# Fitting a nanobody to a cold-shock domain protein

A phenylalanine in one of the target's loops sat among several side chains from the nanobody's long CDR3 loop. Next to it came a second phenylalanine, and an acidic loop lay nearby. The target was a CSD (cold-shock domain) containing protein from the Terrabacteria group.

Target sequence: MVDGVCVWWSDEDGWGALRSDEVESDVFVHFSDVDMTGYRSLRAGQRVRFELEPYPRGQDGYFFRAHNVVMI

Starting nanobody: EVQLVESGGGVVQPGGSLRLSCAASGFTISNYMLYWYRQAAGIERELIAYITSGGSTWYVDSVKGRFTISRDNSENTMYLQMNSLRAEDTGLYYCARHNGSYRYAAANIDDYLHWGQGTLVTVSS

Co-folded model of the target and the binder:
């Protein structure tokens, strides 16, 4: 598990990016990976804990993606 | 000068164990995310494990439970303990470090890594 912060989120697209001091690049997060009830979204500045996973071939410009993202 | 030197490869029978070392110079490993990759003949390099600067680890499913990544910051060295080795683990094993910090990239992460020269692991009876 890795701690970080949401740096931006697009409600239109349903995804955004997380940043962590442990990871050398920003981390892709899709709304389906956010563990919460109701409408799944984040906002810039939201502190989170997540599982870091490779995101092959840099899809959408990211090398990593987050899973099991929980607000902290 | 950033350098990564892998060692510890060799020939081993199926079911055997090896410990690979990745000695780093020119930087302090505790500040970086570090990776192990492997490459079998005729195949693209495969990411098999990493360790974050905070100590969080990840393993590809094919090695999970058999391989353990670790680091010794005082020795400036990363390790890969490989147990229960199989024929399909045969290949050239590389350690790698990220070249720098970036927020967004449109290219394969492999283009952004410093690589060692690799150490050969052969699993055969």
């Amino acid at each position: 598990m890795v701690d970080g912060v949401c740096v931006w989120w697009s409600d239109e697209d349903g995804w955004g990016a997380l940043r962590s001091d442990e990871v050398e690049s920003d981390v892709f997060v899709h709304f389906s990976d956010v563990d919460m009830t109701g409408y799944r979204s984040l906002r810039a500045g939201q502190r989170v804990r997540f599982e870091l996973e490779p995101y092959p071939r840099g899809q959408d410009g990211y090398f990593f993606r987050a899973h099991n993202v929980v607000m902290i | 000068e950033v350098q990564l030197v892998e060692s510890g490869g060799g020939v081993v029978q199926p079911g055997g164990s090896l410990r690979l070392s990745c000695a780093a110079s020119g930087f302090t490993i505790s500040n970086y995310m570090l990776y192990w990759y492997r490459q079998a003949a005729g195949i693209e390099r495969e990411l098999i494990a990493y360790i974050t600067s905070g100590g969080s680890t990840w393993y590809v499913d094919s090695v999970k439970g058999r391989f353990t990544i670790s680091r010794d910051n005082s020795e400036n060295t990363m390790y890969l303990q490989m147990n229960s080795l199989r024929a399909e683990d045969t290949g050239l094993y590389y350690c790698a470090r990220h070249n720098g910090s970036y927020r967004y990239a449109a290219a394969n992460i492999d283009d952004y890594l410093h690589w060692g020269q690799g150490t050969l692991v052969t699993v055969s009876s």

All structures and outcomes were computed rather than measured, with each effect drawn from a comparison of predicted interfaces. Numbering runs sequentially along each chain, without an antibody scheme. Each mutant was built on the working design, the best sequence up to that point, and compared with it.

## CDR3 and CDR1 around the target's F63 and F64

The first mutant changed Y to H at position 104 and I to V at position 109. The binder's Y104 had rested on target D60, G61 and Y62, hydrogen bonding to the D60 backbone, while I109 touched target F63. Predicted binding was reduced. No reliable pose emerged, though both smaller side chains may have covered less of this loop.

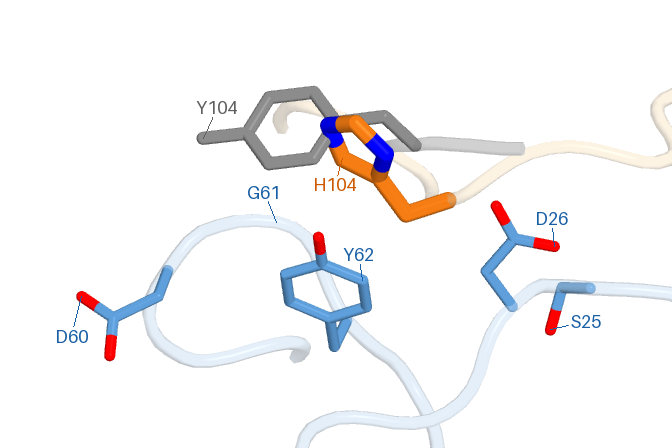
Y to H at position 104, with the old side chain gray, the new one orange, and target residues, including D60, G61 and Y62, blue. Here and below, any dashes link polar atoms that lie close in one sampled model; only those that persist from model to model count as bonds in the text.

Next came M to L at position 33 and A to W at position 105. M33 had contacted target V23 and F64, while A105 met target F63 and formed a backbone hydrogen bond with G61. The pair was predicted to impair binding. The new contacts were uncertain, but tryptophan may have been too bulky where the backbones approached.

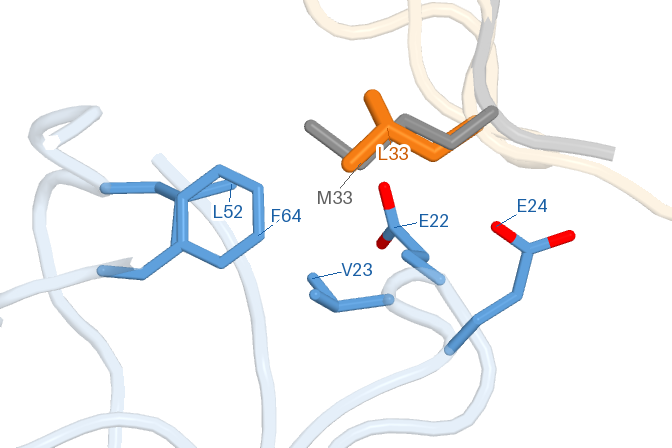
M to L at position 33, near target V23 and F64.

Another mutant combined Y to R at position 104, beside target D60 to Y62, with N to Y at position 108, where asparagine had grazed target R57 and F63. The result was a predicted loss. With no dependable pose, neither substitution could be singled out.

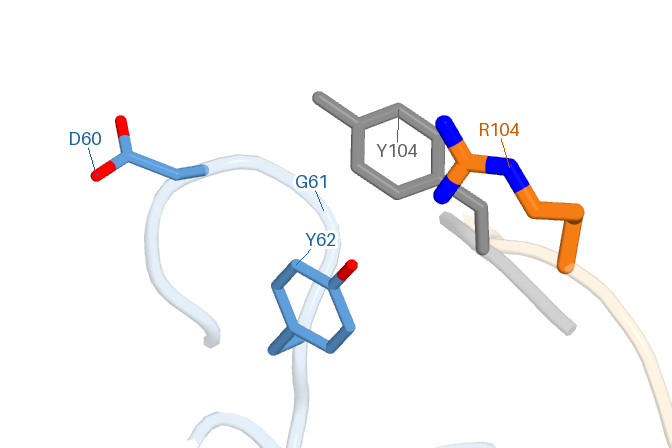
Y to R at position 104, beside target D60, G61 and Y62.

M to Y at position 33 was tried with Y to M at position 102 and A to M at position 107. M33 had sat on target V23 and F64, and A107 had brushed F63. Y102 had shared a backbone hydrogen bond with target E24 and touched S25 and F63. Together these were predicted to destabilize the complex. The geometry was unresolved, although tyrosine might have crowded the space that flexible methionine occupied.

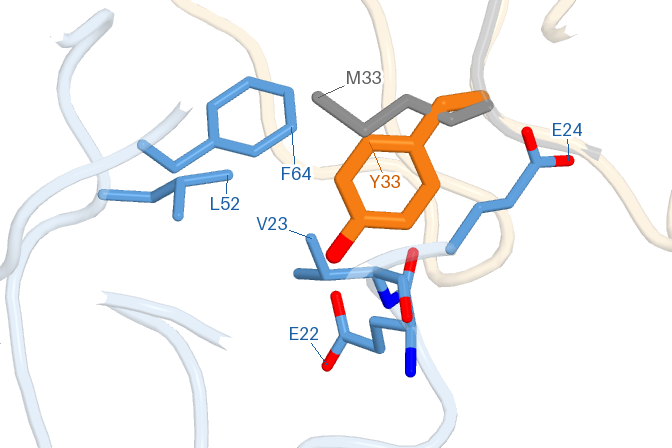
M to Y at position 33, overlaid on the earlier pose near target V23 and F64.

## The acidic loop and the rim at P54

T to N at position 52 came with Y to R at position 102. T52 had hydrogen bonded to target E22, and Y102 had lain along target E24, S25 and F63. Predicted binding was reduced, with no trustworthy pose. Adding a positive charge near the acidic loop was apparently not enough to help this pair.

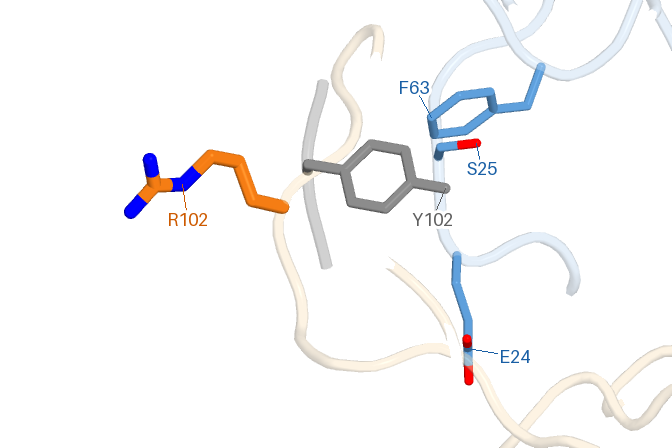
Y to R at position 102, overlaid on the earlier pose beside target E24, S25 and F63.

A single substitution, R to Q at position 103, replaced an arginine that lay against the target's likewise positive R19. Predicted binding was essentially unchanged, and arginine stayed. Glutamine only skimmed target S25, and the binder's Y102 lost its contact with F63. Any relief from repulsion may have been offset by lost packing.

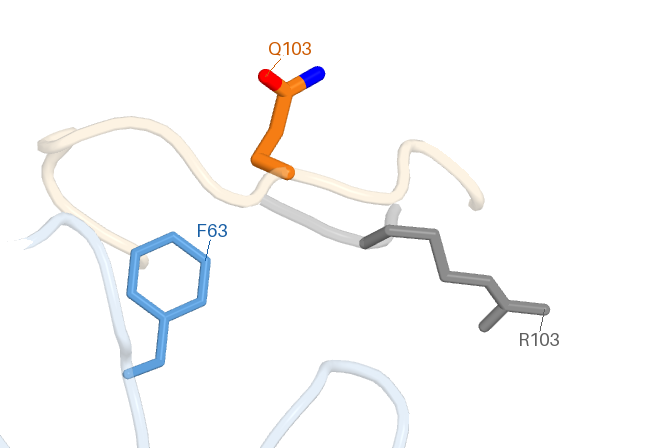
R to Q at position 103, with target F63 and the old binder overlaid on the new pose.

R to Q at position 103 returned alongside G to D at position 55 and W to H at position 58. G55 had been at the fringe of target E22, and W58 had covered target P54. This combination was predicted to diminish binding. No clear pose resulted, but the neutral glutamine result cast suspicion on the other two: an acid near E22, or a smaller ring over the proline.

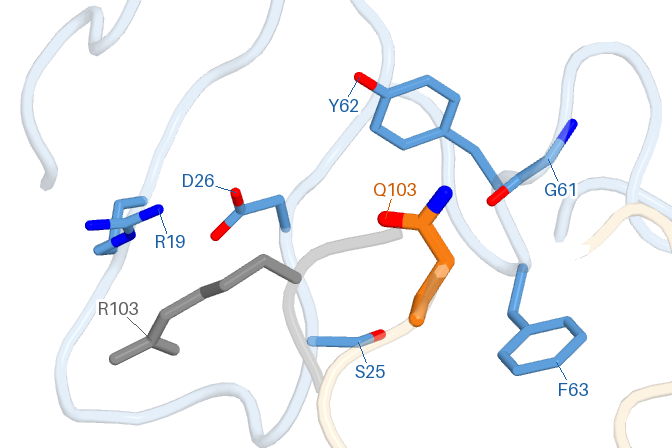
R to Q at position 103, overlaid on the earlier pose near target R19, S25 and D26.

W to Y at position 58 was paired with A to L at position 105, altering residues that had touched target P54 and target G61 and F63, respectively. A predicted loss followed. The binder could not be placed reliably, but leucine, like tryptophan, may have needed more room than position 105 offered.

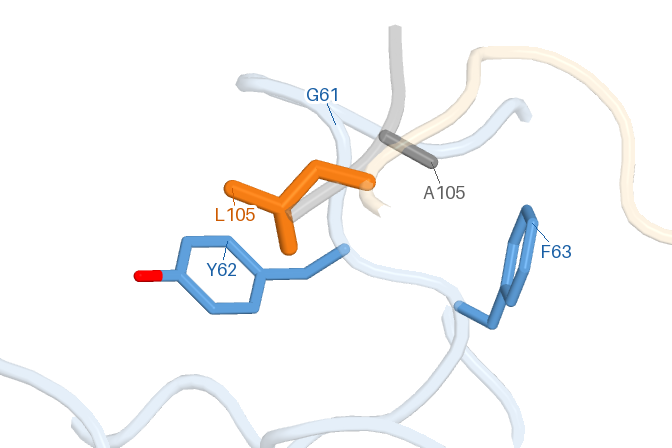
A to L at position 105, beside target G61, Y62 and F63.

W to M at position 58 and Y to H at position 104 replaced the rings on target P54 and target D60 to Y62. They were predicted to impair binding, and left no dependable contacts to explain why. The starting sequence remained the working design.

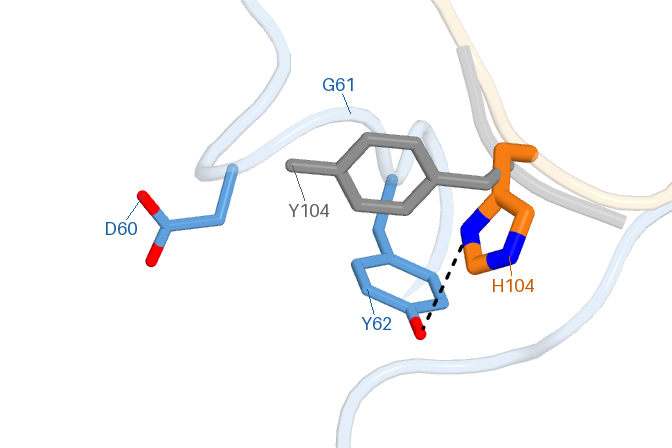
Y to H at position 104, beside target D60, G61 and Y62.

## The target's N terminus and the CDR3 tip

In CDR2, S to Y at position 56 replaced a serine that had hydrogen bonded to the backbone of target M1. Predicted binding was improved, and Y56 joined the working design. The tyrosine lay against target M1, V2, E51 and L52, with hydrogen bonds to E51 and the L52 backbone. Its ring probably supplied packing surface while carrying a hydroxyl to partners beyond serine's reach.

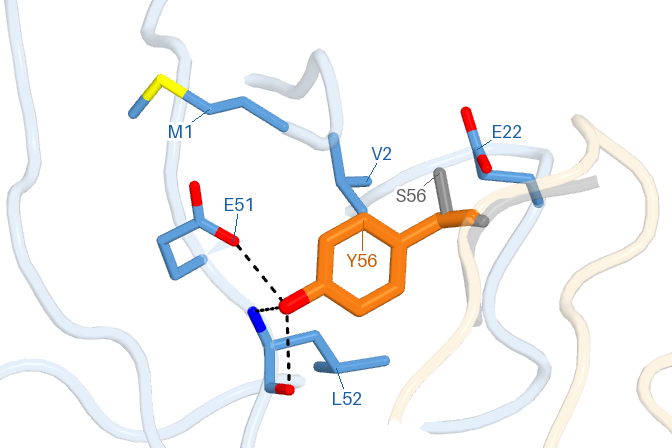
S to Y at position 56, among target M1, V2, E51 and L52.

Y to R at position 104 was then tried alone, removing the ring from target D60, G61 and Y62. Predicted binding stayed about the same, and tyrosine was retained. Arginine kept only the Y62 contact, suggesting that the ring was dispensable. In hindsight, this pointed to position 108 in the earlier pair, though the background had since changed.

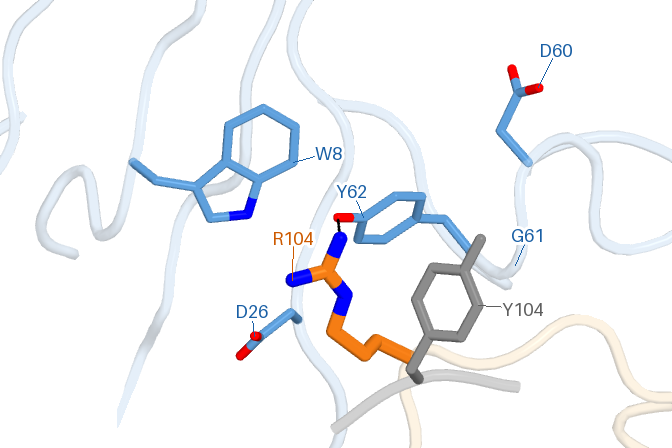
Y to R at position 104, with target D26, D60 and Y62.

The next mutant carried Y to W at position 56, G to K at position 100 and A to E at position 105. Y56 had hydrogen bonded to target E51 and L52, G100 had grazed target E24, and A105 had met target G61 and F63. The predicted loss was large, and the pose uncertain. Tryptophan lacks tyrosine's hydroxyl, and glutamate put bulk and charge beside F63; either could have contributed.

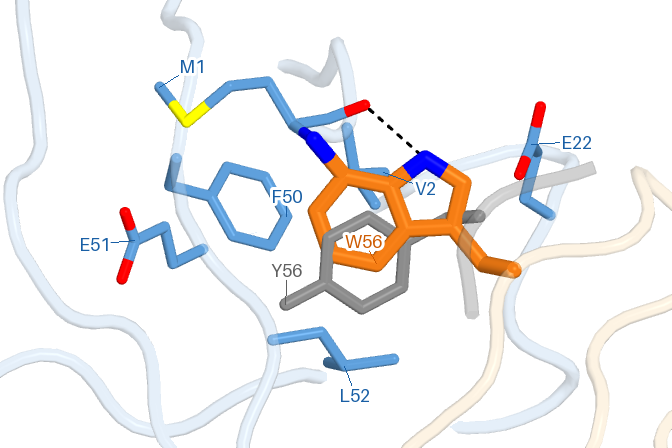
Y to W at position 56, near target M1, V2, E51 and L52.

A to E at position 106 altered a residue with no consistent target contact. Predicted binding was effectively unchanged, so alanine stayed. Glutamate found no lasting partner either, presumably because it faced solvent.

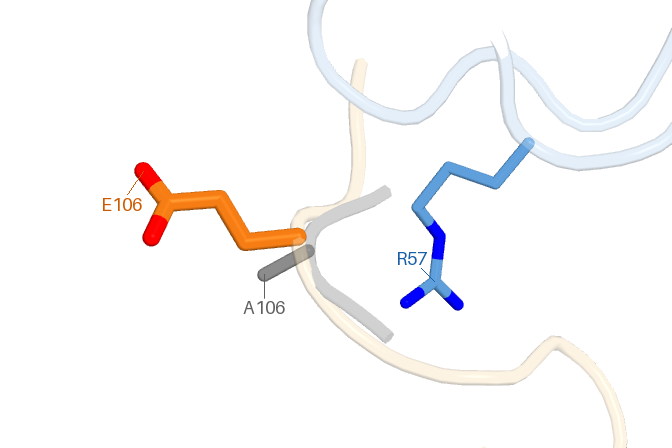
A to E at position 106, with target R57.

## The hydrophobic patch from L52 to F64

M to W at position 33, Y to L at position 35 and Y to F at position 50 all changed neighbors of target F64. M33 had also touched target V23, whereas Y35 made only slight contact. Y50 had covered target L52 and P54 and hydrogen bonded to the L52 backbone. Predicted binding was sharply reduced. No pose was convincing, but reshaping these side chains together may have spoiled the fit around F64.

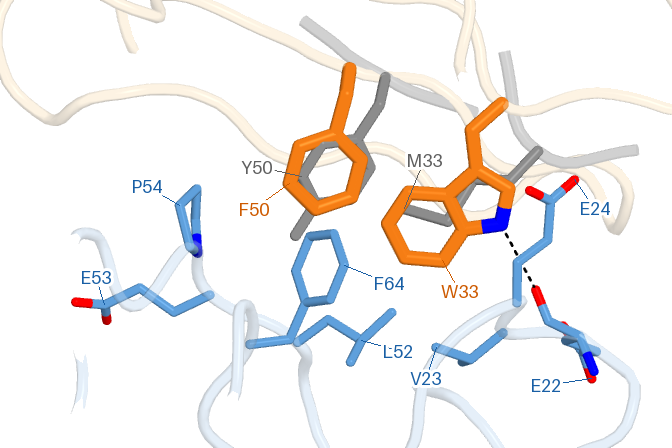
M to W at position 33 and Y to F at position 50, around target V23, L52, P54 and F64.

Y to F at position 50 reappeared with Y to K at position 32 and A to G at position 105. Y50 had lain on target L52, P54 and F64, Y32 by now had no steady partner, and A105 had touched target G61 and F63. This mutant was predicted to boost binding, and all three substitutions were kept.

F50 preserved the packing without the hydrogen bond, and G105 kept the backbone bond to G61 while giving up F63. K32 lightly touched target E24, which gained a hydrogen bond from the binder's M33 backbone. Charge attraction or a more pliable CDR3 might have helped, but no substitution was isolated. The result also suggested that position 33 or 35 lay behind the preceding loss.

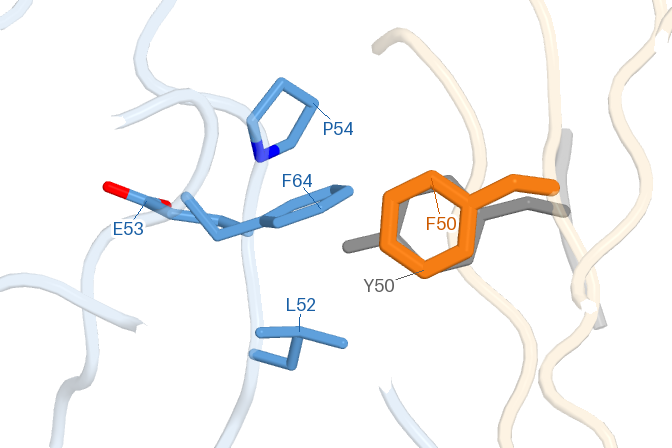
Y to F at position 50, against target L52, P54 and F64.

Y to L at position 102 was combined with A to G at position 107. Y102 had bonded to the target's E24 backbone and touched S25 and F63, while A107 had brushed target P56 and F63. The pair was predicted to stabilize the complex and was carried forward.

L102 kept those contacts and added a hydrogen bond from its backbone to S25, while G107 skimmed target P56 to G58 and F63. The binder's L47 and I109 now pressed against P56, with I109 also forming a backbone bond to it, although W58 lost contact with target E53. The smaller residues may jointly have let CDR3 settle closer.

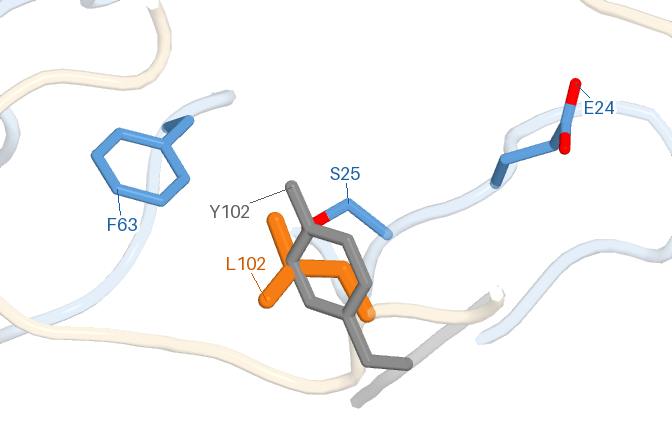
Y to L at position 102, beside target E24, S25 and F63.

## The whole interface

That mutant was the best design overall, with predicted binding greatly improved over the start. It carried K32, F50, Y56, L102, G105 and G107.

Final sequence: EVQLVESGGGVVQPGGSLRLSCAASGFTISNKMLYWYRQAAGIERELIAFITSGGYTWYVDSVKGRFTISRDNSENTMYLQMNSLRAEDTGLYYCARHNGSLRYGAGNIDDYLHWGQGTLVTVSS

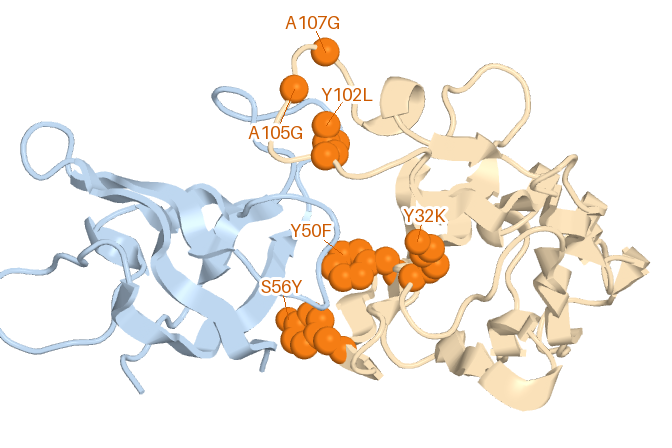
The final complex, with the target pale blue, the binder pale orange, and side chains that differ from the start as orange spheres.

The predictions favored hydrophobic cover for the target's phenylalanines: binder M33, Y35 and F50 on F64, and L102, I109 and Y112 on F63. Nearby, binder L47 and W58 covered target P54, and the small polar T52 bonded to target E22. The clearest single preference was tyrosine at position 56, offering both a ring and a hydroxyl to target E51 and L52.

In CDR3, the predictions favored backbone hydrogen bonds, with leucine at 102 and glycines at 105 and 107, while positions 103, 104 and 106 each tolerated a substitution. The changes to avoid, judging only from combined mutants, were enlarging position 105 and replacing M33, W58 or Y56.